Biochemist: The target is an XRE family transcriptional regulator from Bacteroidota: MMTNTNLPSEIEQYVIDFVKQLRKDRKLSQEDIGNIIGVSRSYIQDIESLSRSATYNLDHINSLSDYFKLSPQAFLPPKAFPN

The starting nanobody, numbered sequentially along its chain, is: QVQLQESGGGSVQAGGSLRLSCVASGSILIIYIMDWYRQAPGKQRELVAGITIDGNPLYGDFVKGRFTISRDNAKNTVYLQMDSLKPEDTAVYYCAALVTTASLRIRKYWGHGTQVTVSS

Co-folded model of the target and the binder:
Amino acid sequence: MMTNTNLPSEIEQYVIDFVKQLRKDRKLSQEDIGNIIGVSRSYIQDIESLSRSATYNLDHINSLSDYFKLSPQAFLPPKAFPN
Amino acid sequence: QVQLQESGGGSVQAGGSLRLSCVASGSILIIYIMDWYRQAPGKQRELVAGITIDGNPLYGDFVKGRFTISRDNAKNTVYLQMDSLKPEDTAVYYCAALVTTASLRIRKYWGHGTQVTVSS
Repeated sequence: MMTNTNLPSEIEQYVIDFVKQLRKDRKLSQEDIGNIIGVSRSYIQDIESLSRSATYNLDHINSLSDYFKLSPQAFLPPKAFPN
Repeated sequence: QVQLQESGGGSVQAGGSLRLSCVASGSILIIYIMDWYRQAPGKQRELVAGITIDGNPLYGDFVKGRFTISRDNAKNTVYLQMDSLKPEDTAVYYCAALVTTASLRIRKYWGHGTQVTVSS
């Protein structure tokens, strides 16, 4: 079995998917998300790509939640992923 | 699966009012955002208004205070009160929702649309 240590966990992938769908719904670019959280466009590209070498941290989530006027809790799944 | 059902469309004279409703049903854990979009013939679909689960609204620039979005979280329903309607508001109005389904998947769902026609 090949394990890719760059793959996000299920909860990390949920956060990535949520942010991606949210930015698309609001017609924001990857650069726009980068500006909100203080990182480069290429950092966001890495988060959203199949080669994923980065994920969102809690400070990123706080900044995004403030921008989109959502609770930070909205970015996390409403219940845990089963083991 | 999730379904969105719009209602309240119709024909009115300029200066009139309409109230649109949209109910979401199905295997939904939570609805984070509900939106109204519109599409006139030959034009691209555009956001009219959106509202977060916490009740924070966002409006397209063309709305200019004429429309009010609201939601009832207990009924999974979003409303769009449209006042001072103009002929240029004529379009098909679509409901959309960003949800997490019972399987913990983030999905955007769309209604089939309701026609709004404003005559001069």

Structural biologist: All structures and binding effects here are computed estimates, untested by experiment.

Biochemist: Would D54N make the nanobody a stronger or a weaker candidate?

Structural biologist: Weaker, the prediction suggests. In CDR2, D54 hydrogen-bonds to the backbone of target S71, whereas the asparagine variant has no reliable binding pose. The charged carboxylate may be the better acceptor in this setting. We keep the starting design as the reference.

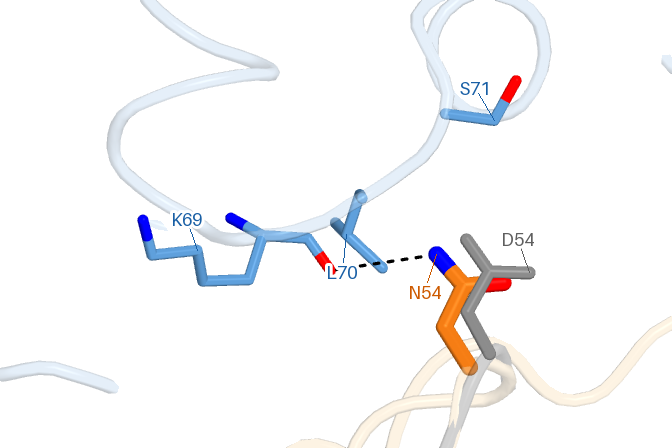
D54N beside target K69, L70 and S71, with the old side chain gray, the new one orange and target residues blue. These views use one predicted model apiece and draw its polar contacts as dashes; some don't hold up in repeat predictions, and the text doesn't count them.

Biochemist: Should I expect L104R to bind better or worse than the reference?

Structural biologist: Worse; predicted binding drops. This CDR3 leucine rests against target P78, K79 and F81, and with arginine the complex cannot be placed confidently. A positive charge plausibly suits neither the nonpolar rings nor the neighboring lysine.

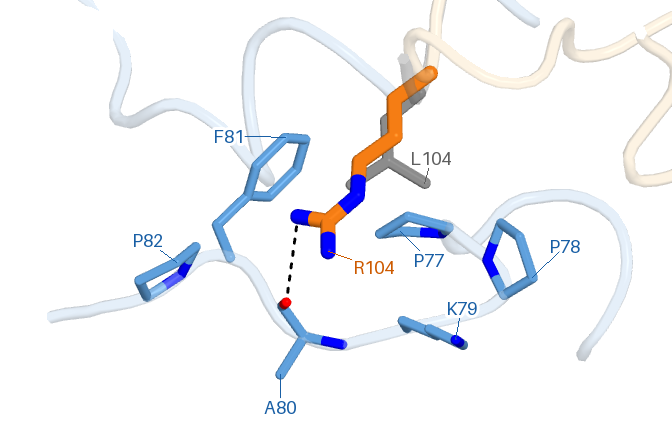
L104R with target residues P77 through P82.

Biochemist: In which direction does L98M push binding?

Structural biologist: Upward, in the model. Leucine at this CDR3 position contacts only target Q21, while methionine also reaches F18 and L22. Its longer, flexible chain probably fits further into that hydrophobic helical surface. L98M joins the reference.

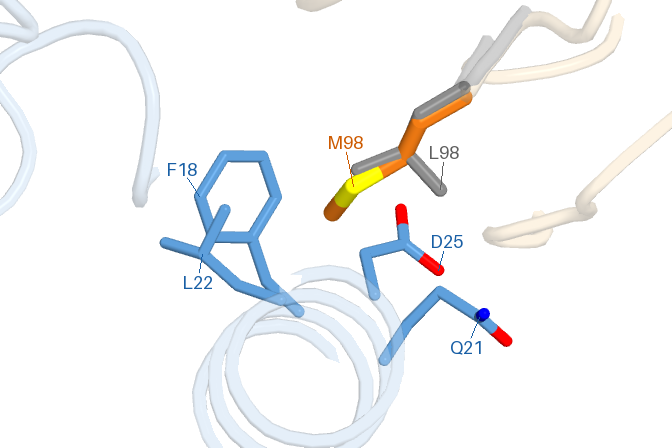
L98M with target F18, Q21, L22 and D25.

Biochemist: Is L104E a stronger or a weaker candidate?

Structural biologist: Weaker, as modeled. Glutamate keeps contact with target K79 and forms a salt bridge to it, but gives up P78 and F81. Binder L29, T100 and I106 also lose packing against target P78, Y14 and Q21, respectively. One ion pair apparently cannot repay so much lost contact, and leucine stays.

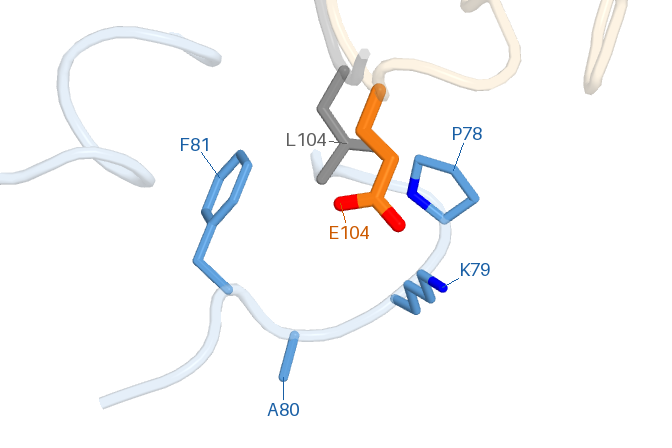
L104E with target P78, K79, A80 and F81.

Biochemist: Suppose I order L104A. Does it bind better or worse?

Structural biologist: Worse, by prediction, with no dependable pose emerging. A methyl group is presumably too short to span target P78, K79 and F81 as leucine does, so being nonpolar seems insufficient.

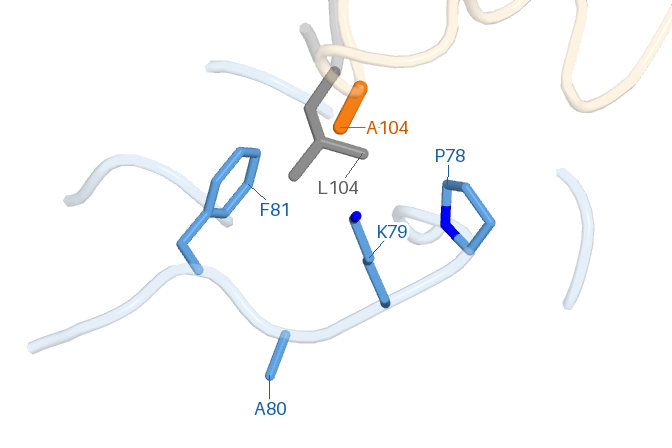
L104A with target P78 through F81.

Biochemist: Which way does A102R move binding?

Structural biologist: Nowhere; the estimate stays about level. This CDR3 alanine only grazes target K79, and arginine finds no lasting partner. The position seems peripheral enough to tolerate a large charged group without benefiting. The reference keeps alanine.

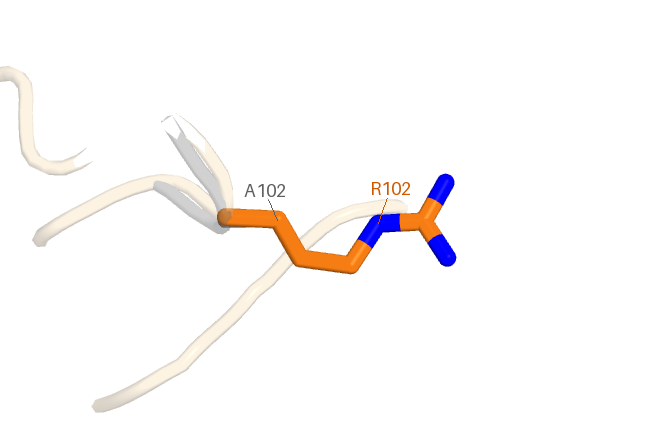
A102R, with no target residue near enough to be drawn.

Biochemist: Does I33V make a stronger or a weaker candidate?

Structural biologist: Neither; it looks equivalent in the model. I33, in CDR1, leans on target R26, while the shorter valine just brushes L22 and R26. That packing probably contributes little, and isoleucine remains.

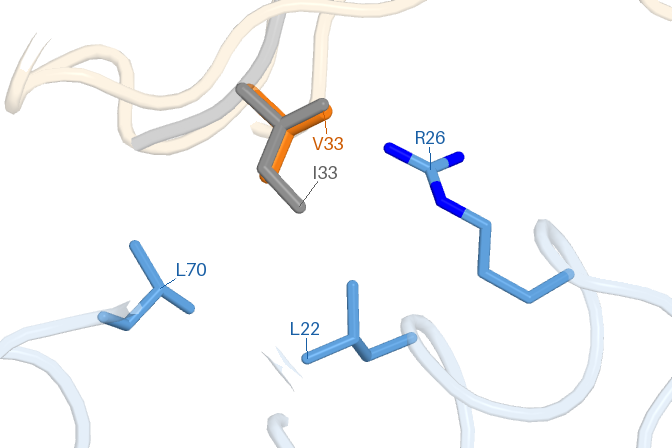
I33V with target L22, R26 and L70.

Biochemist: Would T100Q bind better or worse than the reference?

Structural biologist: Far worse, according to the prediction. T100, in CDR3, hydrogen-bonds to target Y14 and nestles against both Y14 and P78. Glutamine yields no trustworthy pose. It can form hydrogen bonds too, but its greater length probably disrupts a fit suited to compact threonine.

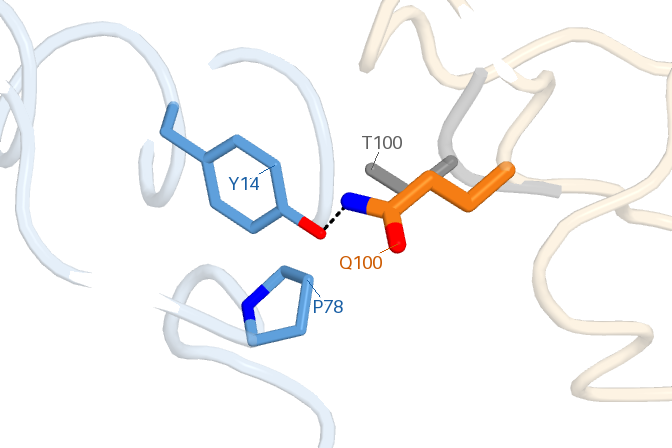
T100Q with target Y14 and P78.

Biochemist: In which direction does L58E take binding?

Structural biologist: Upward, computationally. The CDR2 leucine already lies against target R26. Glutamate preserves that packing and adds a salt bridge, while framework L47 of the binder gains contact with the same arginine. Unlike L104E, this substitution adds an ion pair without sacrificing packing, which may explain the difference. We carry it forward with L98M.

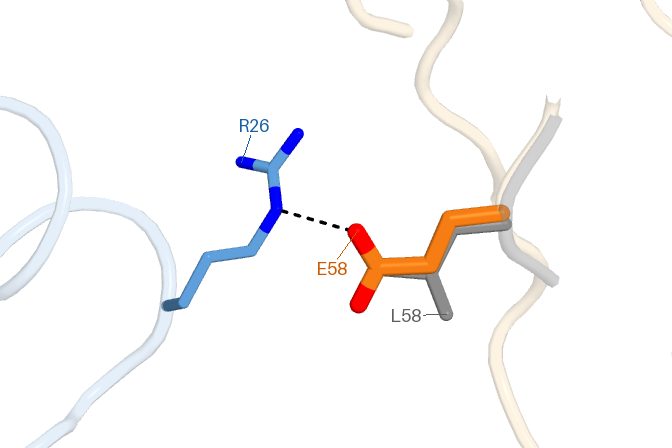
L58E with target R26.

Biochemist: Is N56F a stronger or a weaker candidate?

Structural biologist: Stronger, the model suggests. N56, in CDR2, touches target K69 and hydrogen-bonds to its backbone. Phenylalanine gives up the bond but still packs there, and binder T52 now presses against K69 too. A broad ring against the lysine's hydrocarbon stretch may be worth more than the polar contact. N56F enters the reference.

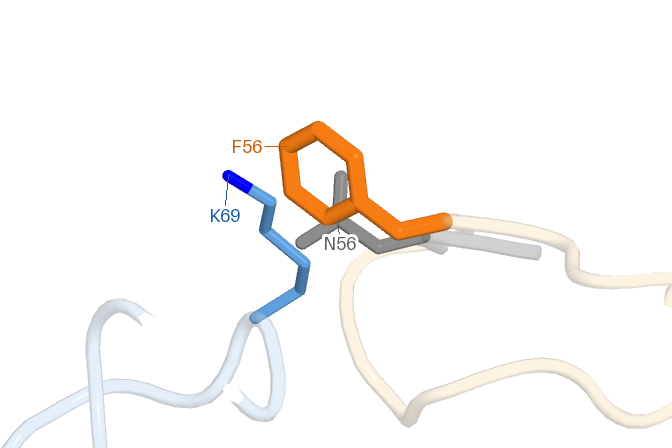
N56F with target K69.

Biochemist: If I order G55L, should I expect better or worse binding?

Structural biologist: Neither; predicted binding is about the same. Glycine and leucine both lack a persistent target contact at this CDR2 position, so the added hydrophobic bulk appears to have nothing to cover. Glycine stays.

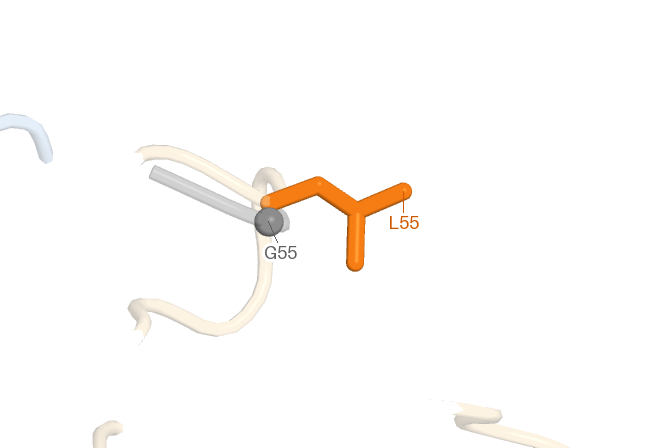
G55L, with no target residue within drawing range.

Biochemist: Where does L104Y push binding?

Structural biologist: Downward, in the calculation. Tyrosine retains target P78 and F81 and picks up P77, but leaves K79, and binder T100 loses its packing on P78. The larger, rigid ring may shift the loop at its neighbor's expense. We keep leucine.

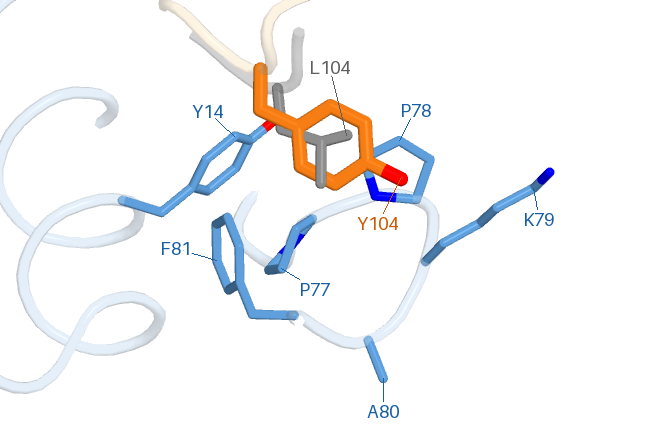
L104Y with target Y14 and P77 through F81.

Biochemist: Would F56G be a stronger or a weaker candidate?

Structural biologist: Much weaker, as predicted. With the ring gone, position 56 loses target K69 and holds nothing else. Binder D54 regains its hydrogen bond to the target S71 backbone, which the reference lacks, but that does not compensate. This supports the value of covering K69, although glycine may also loosen CDR2.

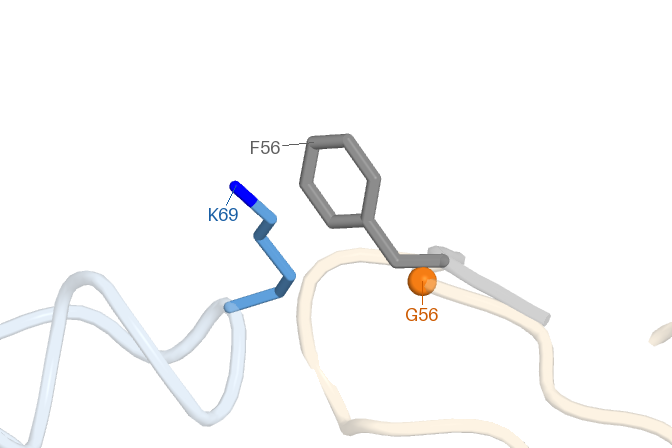
F56G with target K69.

Biochemist: Does R105E bind better or worse than the reference?

Structural biologist: Worse; computed binding drops. Neither side chain at this CDR3 position steadily engages the target. Elsewhere, binder L47 loses target R26, while an unfavorable approach between binder D35 and target D25 disappears. These contacts don't clearly explain the result. Arginine stays.

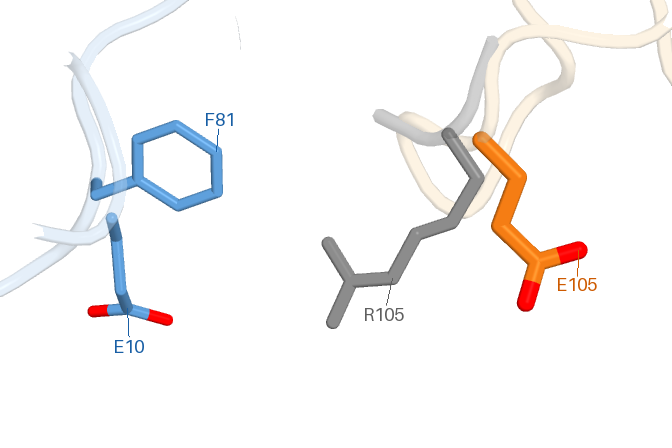
R105E with target E10 and F81.

Biochemist: In which direction does Y32I move binding?

Structural biologist: Nowhere, to judge by the prediction. This CDR1 tyrosine hydrogen-bonds to target Y14 and sits against F18 and A74; isoleucine contacts F18 and L70 instead. Binder T52 also loses its hydrogen bond and packing with target K69, and binder L104 loses P78. The new hydrophobic contact may offset some of this, but the tie is not fully explained. We retain tyrosine.

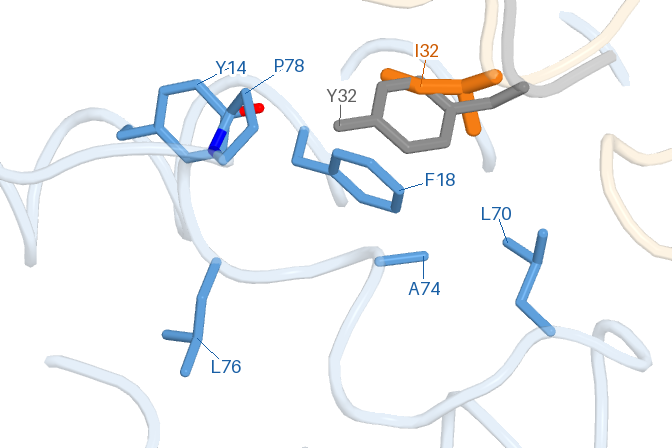
Y32I with target Y14, F18, L70, A74, L76 and P78.

Biochemist: Is L104I a stronger or a weaker candidate?

Structural biologist: Neither; the two are modeled as equivalent. Isoleucine holds target K79 and F81 and trades P78 for Y14, while binder I106 loses target D17. A branched hydrocarbon of the same size seems to fill the site comparably. The reference is unchanged.

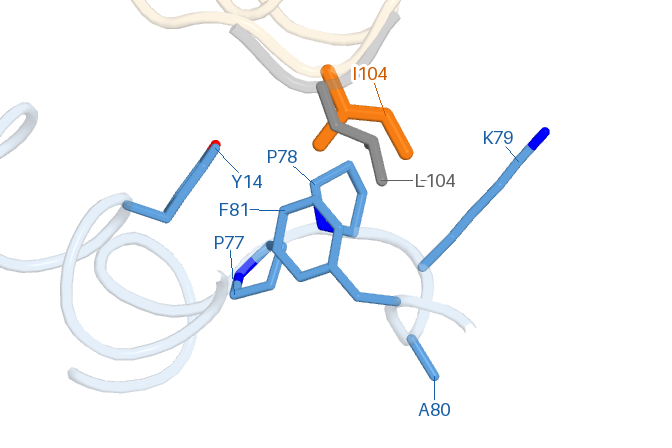
L104I with target Y14 and P77 through F81.

Biochemist: Should I expect better or worse binding from L104G?

Structural biologist: Far worse, the prediction says. Glycine abandons target P78, K79 and F81 and merely skims Y14, and binder L47 loses target R26. Removing the side chain probably deprives CDR3 of an anchor and makes it more flexible.

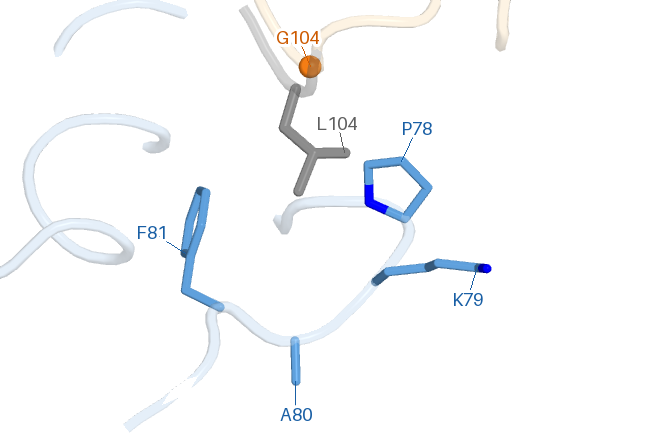
L104G with target P78, K79, A80 and F81.

Biochemist: Which design comes out best overall?

Structural biologist: The one carrying N56F+L58E+M98 in place of the starting N56, L58 and L98, that is, N56F+L58E+L98M. It is predicted to bind far better than the start, with moderate confidence in the interface: QVQLQESGGGSVQAGGSLRLSCVASGSILIIYIMDWYRQAPGKQRELVAGITIDGFPEYGDFVKGRFTISRDNAKNTVYLQMDSLKPEDTAVYYCAAMVTTASLRIRKYWGHGTQVTVSS

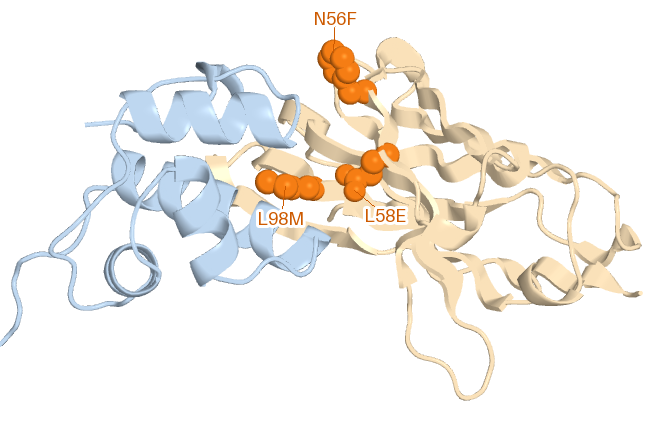
The final complex, with the target pale blue, the binder pale orange and the side chains changed by N56F+L58E+L98M as orange spheres.

Biochemist: So what does this target want from a binder?

Structural biologist: The predictions favor close nonpolar packing, supported by well-placed polar groups. In CDR3, that means flexible methionine at 98 against target F18, Q21 and L22, compact threonine at 100 against Y14 and P78, and a medium-sized branched hydrocarbon, leucine or isoleucine, at 104 near K79 and F81. In CDR2, they favor phenylalanine at 56 over target K69 and glutamate at 58 paired with R26.

Binder D35 and K108 also form modeled salt bridges to target R26 and D25, respectively, and binder I106 covers target Y14, D17, F18 and Q21, though none of the three is varied here. The substitutions at binder positions 32, 33, 55 and 102 make little predicted difference.

The models argue against charged, tiny or bulky aromatic residues at 104, glutamine at 100 and glycine at 56, as well as D54N and R105E in the backgrounds tried. A new salt bridge looks worthwhile where the surrounding packing survives.